Designing a nanobody against a Halomicroarcula DUF7344 protein

A methionine on a loop, with a leucine beside it, marks the site studied here on a DUF7344 domain-containing protein from Halomicroarcula. The binder is a 122-residue nanobody.

Target sequence: MAAQRSEPGPDELPERVVSDFLSADTCRVALSILDERGEPMVVEDLATAVVAARDDVAASDVTDGDRAAVCEELYDEHIPKLTATGVLSYDSMLGTVTLLRRGLVGRGRA

Starting nanobody: QVQLQESGGGSVQAGGSLKLSCAASGRIDKIFLMGWFRQAPGQDREFVATIFSSGRTKYADSVKGRFTISRDNAKNTGYLQMNSLKPEDTAVYYCAALVRLRGGGGTVQRYWGQGTQVTVSS

Predicted structure:
Amino acid sequence: MAAQRSEPGPDELPERVVSDFLSADTCRVALSILDERGEPMVVEDLATAVVAARDDVAASDVTDGDRAAVCEELYDEHIPKLTATGVLSYDSMLGTVTLLRRGLVGRGRA
Amino acid sequence: QVQLQESGGGSVQAGGSLKLSCAASGRIDKIFLMGWFRQAPGQDREFVATIFSSGRTKYADSVKGRFTISRDNAKNTGYLQMNSLKPEDTAVYYCAALVRLRGGGGTVQRYWGQGTQVTVSS
Repeated sequence: MAAQRSEPGPDELPERVVSDFLSADTCRVALSILDERGEPMVVEDLATAVVAARDDVAASDVTDGDRAAVCEELYDEHIPKLTATGVLSYDSMLGTVTLLRRGLVGRGRA
Repeated sequence: QVQLQESGGGSVQAGGSLKLSCAASGRIDKIFLMGWFRQAPGQDREFVATIFSSGRTKYADSVKGRFTISRDNAKNTGYLQMNSLKPEDTAVYYCAALVRLRGGGGTVQRYWGQGTQVTVSS
């Protein structure tokens, strides 16, 4: 695929794919957190941060149940798609995700 | 592309101390985290400690209060200070690093060291 303005180049994600990721609240919030942190996060810590952001509470007030539910959603629905598209890298030994493509939330990739 | 070299292992009596080092070299843009895992005979590798580039740390419950992980970003080197060692700490200790490669288009990979033996005698 040649790089053209109407189609993404070999290294760019289609706008449709990005829009699909951002349509899920958990996915959008998780990507925003990873982008802001600028470092890998343990998936359970990311889930805590997502709950905290969505519920407007301190991370220490996040219940085990709410964290577990978001963690399951991340593992089952989002991480597989995000890794397959090169948006993030998942390391099963470290239990971490690392954002590989910044700027997806708020501003499209320039 | 990236090599991790552990040092500082050896034999000590229970209650003793050791300090492990892990020097990273190669095509490194950024080391996002460095960590230590250990493996006793017949067991899977077990998490010990990690340190992120931000300075955040995580420890396995079995080593909290006894082990301290640190890093020197300028030297691409991580350290594990192990105090109050117990026979159950006996294992091969492996350094791990999650690295963004220089010139690799943002590629991020985990690398392992070769392992260094730690033996704690009763």

Every structure here is generated by a model, and every binding effect is predicted from those structures rather than measured. Numbering runs sequentially along each chain and follows no antibody scheme.

At the start, the target's M93 and L94 lie against a patch formed by the binder's L33, F37, R45, R110 and W112, while the target's P40 meets the binder's F32, F52 and L98. Each candidate makes one swap in the parent, the best binder so far.

Problem. Is this binder improved by S54A, in CDR2?

Solution. It appears not; predicted binding worsens. The serine makes a hydrogen bond to target E39, and alanine lacks the hydroxyl to do so. The candidate has no reliable pose, so the lost bond is an inferred cause.

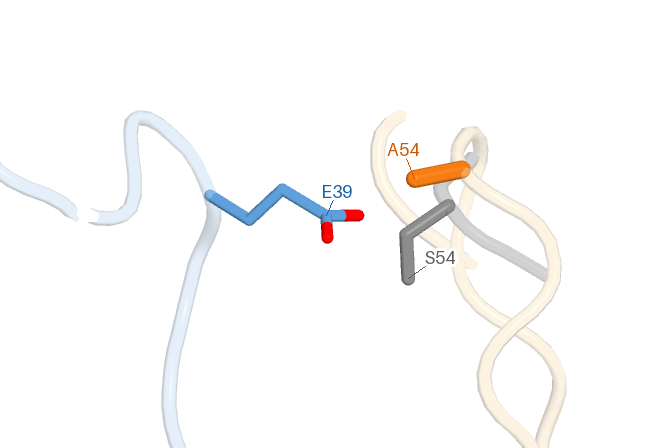
S54A beside target E39, with the old side chain gray, the new one orange and the target's residues blue. Here and below, any dashes link polar atoms that lie close in one sampled model; the description keeps to bonds found in a majority of the models.

Problem. What is the expected affinity change for L98I, in CDR3?

Solution. A decrease. Leucine rests against target P40, whereas the isoleucine candidate cannot be placed with confidence. The two residues are the same size, which suggests that branching nearer the backbone spoils the fit.

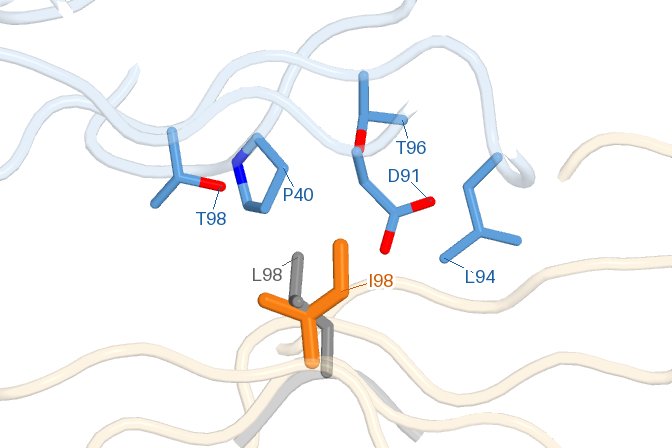
L98I with target P40, D91, L94, T96 and T98.

Problem. Does binding survive the CDR1 swap F32V intact?

Solution. No, it is predicted to weaken. The parent's ring covers target P40 and T98. Valine is probably too short to span them, although the modelled complex is too uncertain to show this.

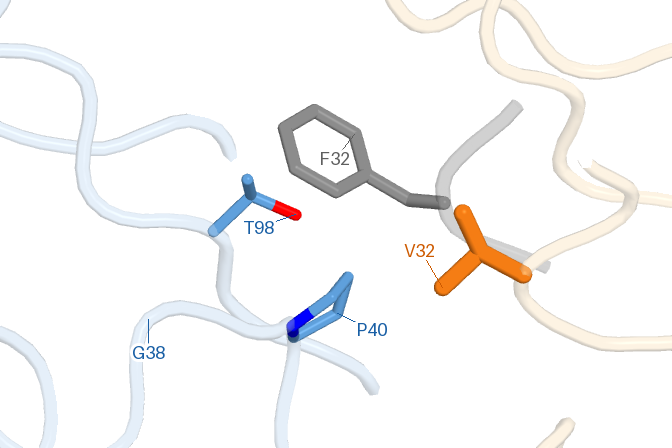
F32V with target G38, P40 and T98.

Problem. What verdict would you give L33Y, in CDR1, for binding the target?

Solution. Very unfavourable; computed binding falls sharply. The binder's leucine makes a nonpolar contact with target L94. With tyrosine no dependable pose emerges, perhaps because its ring and hydroxyl need more room than is available.

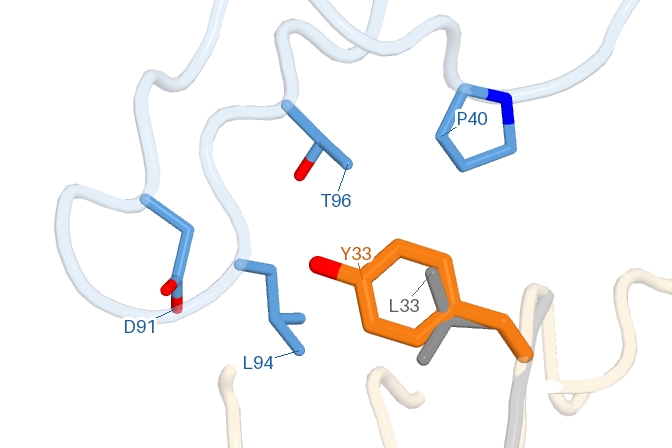
L33Y laid onto the parent's pose, with target P40, D91, L94 and T96.

Problem. Does K58A, in CDR2, improve this binder?

Solution. Apparently not; modelled binding worsens. Lysine lies along target V42 and forms a salt bridge with target D45. Alanine offers neither the reach nor the charge, a likely reason that the candidate's placement becomes uncertain.

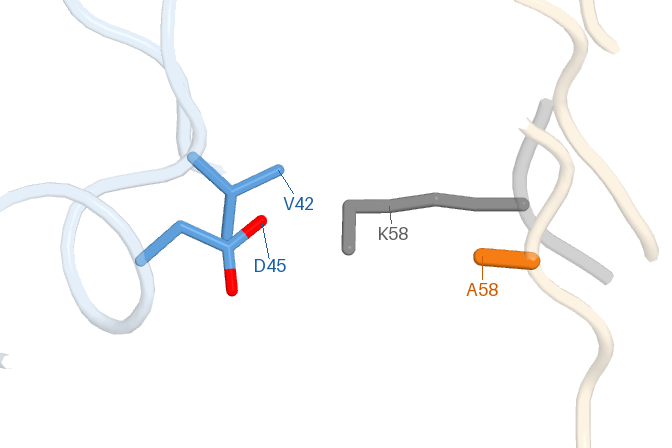
K58A with target V42 and D45.

Problem. What change in affinity is expected from R110Y, in CDR3?

Solution. A large decrease. Arginine presses against target D91, M93 and L94 and pairs its charge with D91. Tyrosine supplies bulk but cannot form that salt bridge, and the candidate finds no convincing pose.

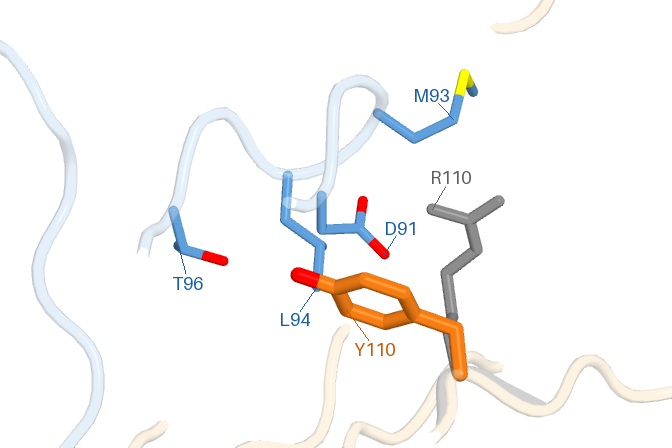
R110Y laid onto the parent's pose, with target D91, M93, L94 and T96.

Problem. Does binding come through K58G, in CDR2, intact?

Solution. No, it weakens in the prediction. Glycine removes the side chain that reaches target V42 and D45, and the pose is left in doubt. Since alanine also does worse, the missing lysine is a simpler explanation than glycine's flexibility.

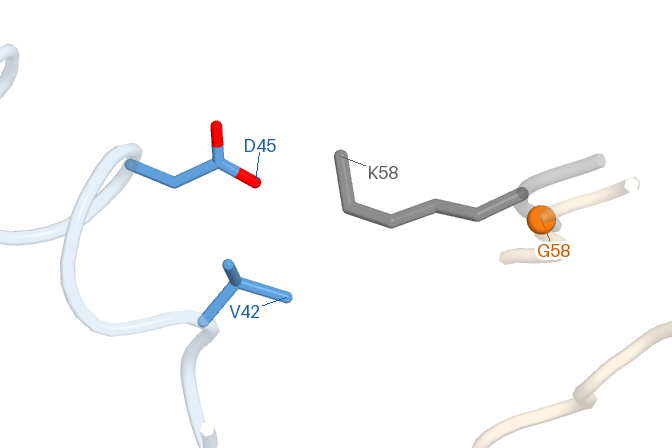
K58G with target V42 and D45.

Problem. What is your verdict on K30S, in CDR1?

Solution. Unfavourable; predicted binding goes down. The lysine only grazes target G38, and the serine candidate gives no trustworthy structure for comparison. So faint a contact does not explain the loss.

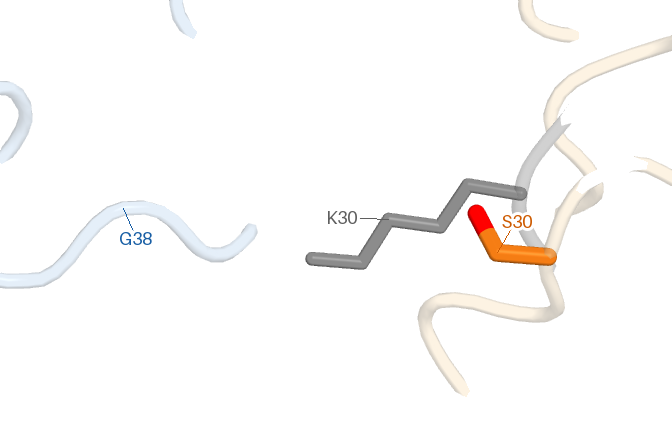
K30S with target G38.

Problem. Is the binder improved by R110L, in CDR3?

Solution. It appears not; computed binding is far worse. Leucine might suit target M93 and L94, but it cannot replace arginine's salt bridge to target D91, and no firm pose results. Aromatic and aliphatic replacements both do badly, pointing to a need for arginine's charge and reach.

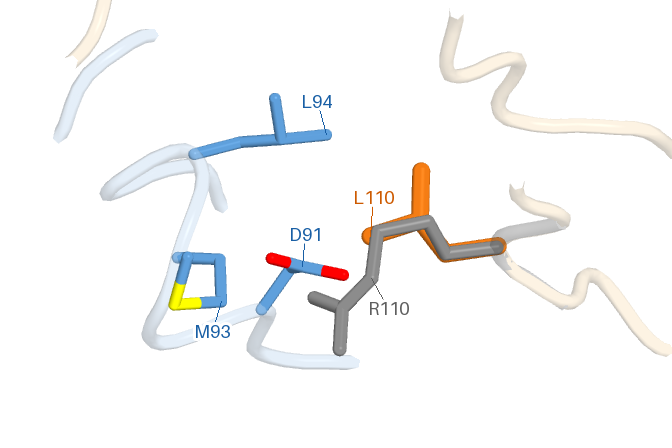
R110L laid onto the parent's pose, with target D91, M93 and L94.

Problem. How is affinity expected to change with L98P, in CDR3?

Solution. It decreases. Proline probably cannot reproduce leucine's contact with target P40, and it also restricts the backbone. The candidate's pose is unresolved, but together with L98I the result suggests that leucine's shape matters here.

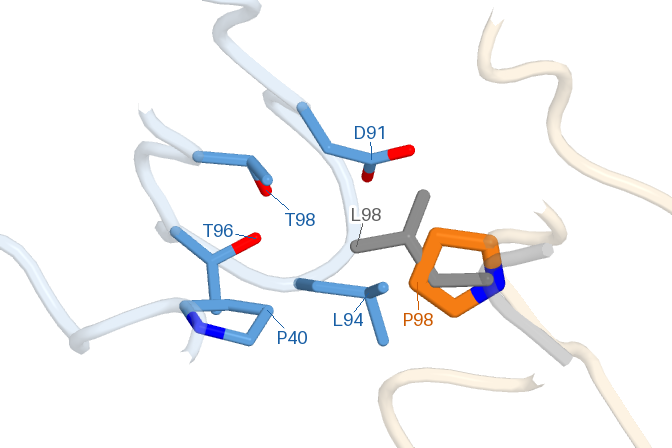
L98P laid onto the parent's pose, with target P40, D91, L94, T96 and T98.

Problem. Does binding survive the CDR3 swap V108W intact?

Solution. Yes, and it is predicted to improve. Valine touches target L100, whereas tryptophan lies against target E39, P40 and T98 in a shifted pose. Aromatic faces pack well on proline, which may account for some of the gain.

Other contacts move too. Binder K30 gains a salt bridge to target E39, binder F32 trades target T98 for E39, and binder F52 trades target P40 for V42. Binder S54 loses its hydrogen bond to E39. The V108W candidate becomes the parent.

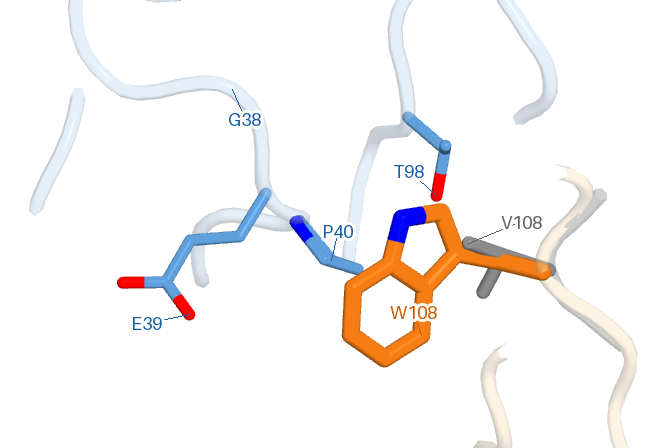
V108W, with the old binder laid onto the new pose, near target G38, E39, P40 and T98.

Problem. What verdict would you give F52D, in CDR2?

Solution. Highly favourable; modelled binding rises sharply. The ring's contact with target V42 disappears, and the aspartate sits near target D45, where like charges should repel. Binder F32 gains a contact with target M41, so removing the ring may let the surfaces settle together, but the contacts do not really explain so large a gain. The parent is now F52D/V108W.

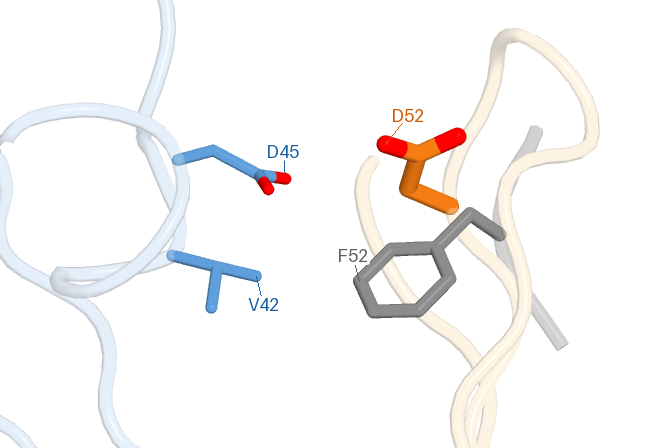
F52D with target V42 and D45.

Problem. Is this parent improved by L33F, in CDR1?

Solution. It appears not; predicted binding worsens greatly. Leucine sits against target L94, while the phenylalanine candidate cannot be positioned reliably. Phenylalanine lacks tyrosine's hydroxyl yet also does badly, which implicates the bulky ring they share.

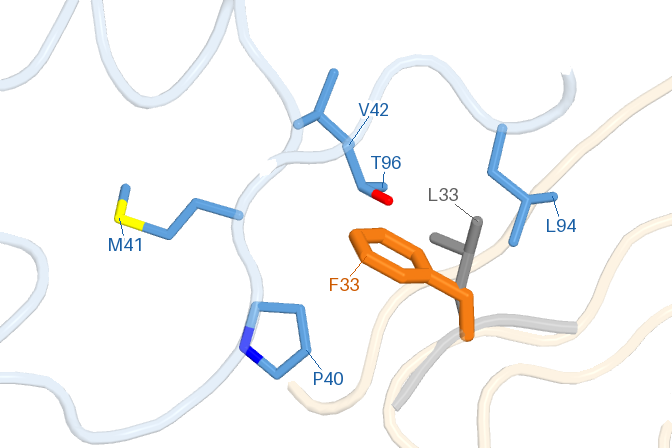
L33F with target P40, M41, V42, L94 and T96.

Problem. What is the expected affinity change for G104R, in CDR3?

Solution. None to speak of. Neither glycine nor arginine keeps a lasting contact with the target. A positive charge without a partner seems to add nothing, even against an acidic site, and the parent keeps G104.

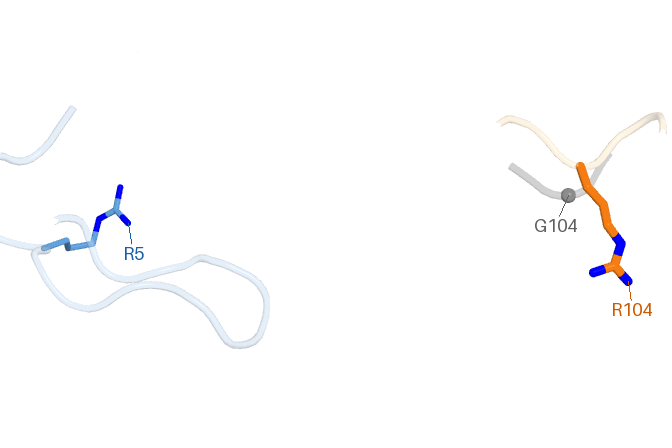
G104R with target R5.

Problem. Does binding remain intact after L33Q, in CDR1?

Solution. No, it weakens greatly in the model. Glutamine still touches target L94 and even adds a hydrogen bond to its backbone, while binder L98 loses the contacts it has in the parent with target L94 and T96. Burying a polar amide in a nonpolar spot may cost more than the new bond repays.

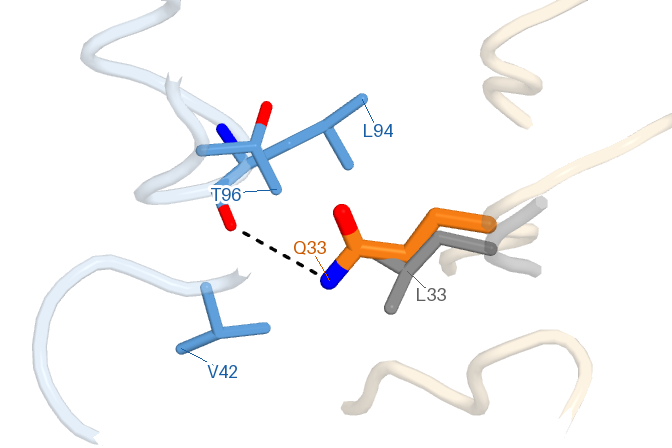
L33Q with target V42, L94 and T96.

Problem. How would you judge G105L, in CDR3, for binding the target?

Solution. Unfavourable; computed binding goes down. Neither residue engages the target consistently, so the contacts offer no explanation. The loop may depend on glycine's backbone freedom.

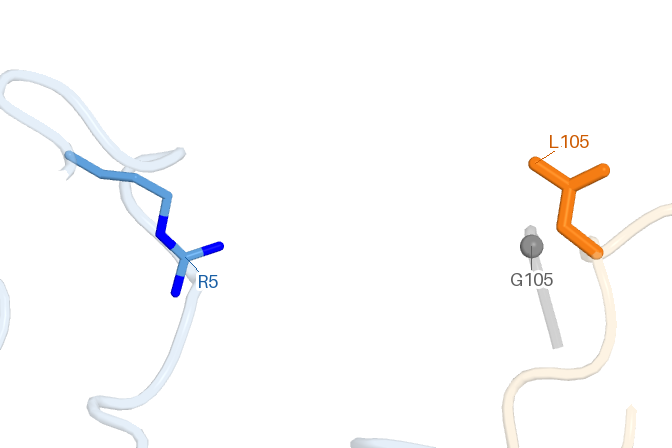
G105L with target R5.

Problem. Does W108K, in CDR3, improve the binder?

Solution. Apparently not; predicted binding is far worse. In this parent, tryptophan lies on target E39 and P40. Lysine could in principle pair with E39, but no credible pose appears. As tryptophan also outdoes valine, a broad ring seems to be what this spot rewards.

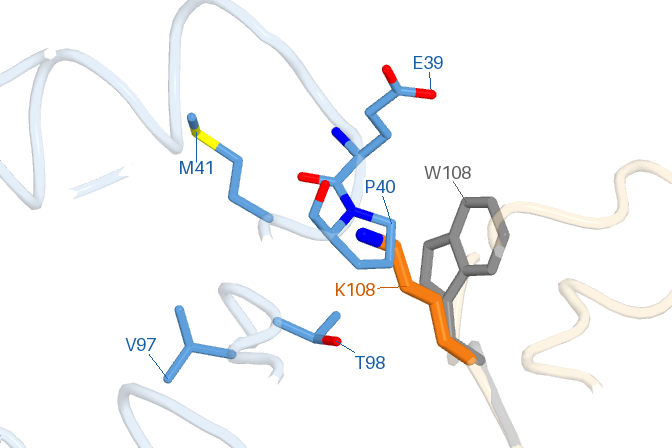
W108K laid onto the parent's pose, with target E39, P40, M41, V97 and T98.

Problem. What affinity change is expected for L33I, in CDR1?

Solution. An increase. Isoleucine keeps the contact with target L94 and adds target T96, which binder F32 now reaches too. Binder L98 loses target L94 and T96, just as with L33Q, so that loss alone is unlikely to decide either outcome. Isoleucine probably fits better by changing shape while staying compact and nonpolar, and the swap is kept.

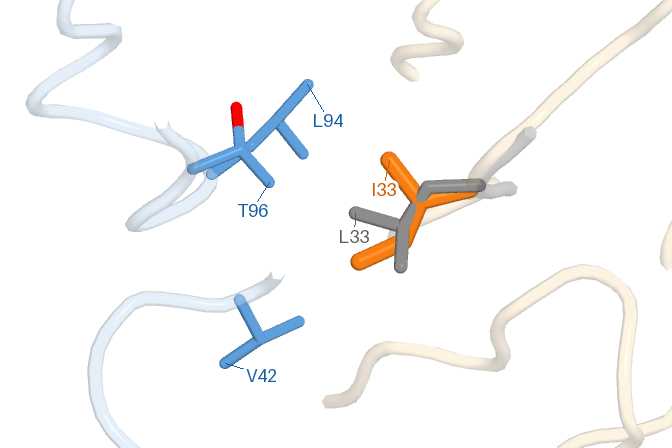
L33I with target V42, L94 and T96.

The best design overall is L33I/F52D/V108W. It is predicted to bind far better than the starting nanobody, and its interface is modelled with confidence.

Final sequence: QVQLQESGGGSVQAGGSLKLSCAASGRIDKIFIMGWFRQAPGQDREFVATIDSSGRTKYADSVKGRFTISRDNAKNTGYLQMNSLKPEDTAVYYCAALVRLRGGGGTWQRYWGQGTQVTVSS

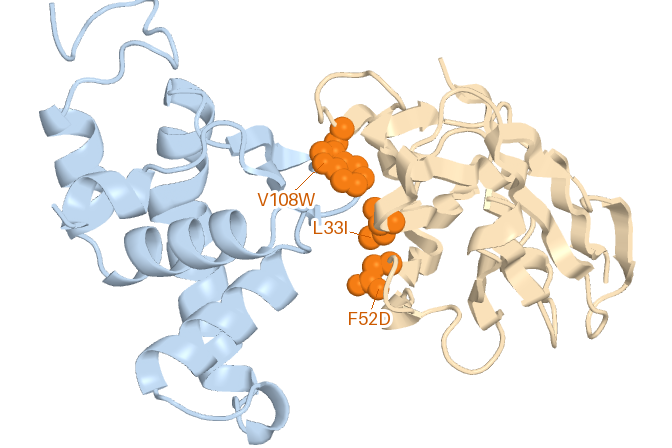
The whole final complex, with the target pale blue, the binder pale orange and the side chains that differ from the start as orange spheres.

The predictions favour a binder that covers two nonpolar patches and pairs with the acidic residues around them. At the target's M93 and L94, the binder's framework residues F37 and W112 supply aromatic packing, though neither is varied here. Binder position 33 does best with a compact aliphatic side chain, isoleucine ahead of leucine, and poorly with aromatic rings or glutamine. Position 110 favours arginine, which lies on this patch and forms a salt bridge with target D91; tyrosine and leucine are costly substitutes.

Around the target's P40, the predictions favour tryptophan at binder position 108, phenylalanine at 32 and leucine at 98. They argue against giving up either ring or reshaping the leucine. Position 52 prefers aspartate to phenylalanine, although whether size or charge is responsible remains open.

In the final model, binder K30 pairs with target E39 and binder R56 with target D45. Trimming K30, S54 or K58 lowers predicted binding in the starting design, so they are best retained, even though S54 and K58 are no longer among the final contacts. The glycines at 104 and 105 have no steady hold on the target, and the larger side chains tried there bring no predicted gain.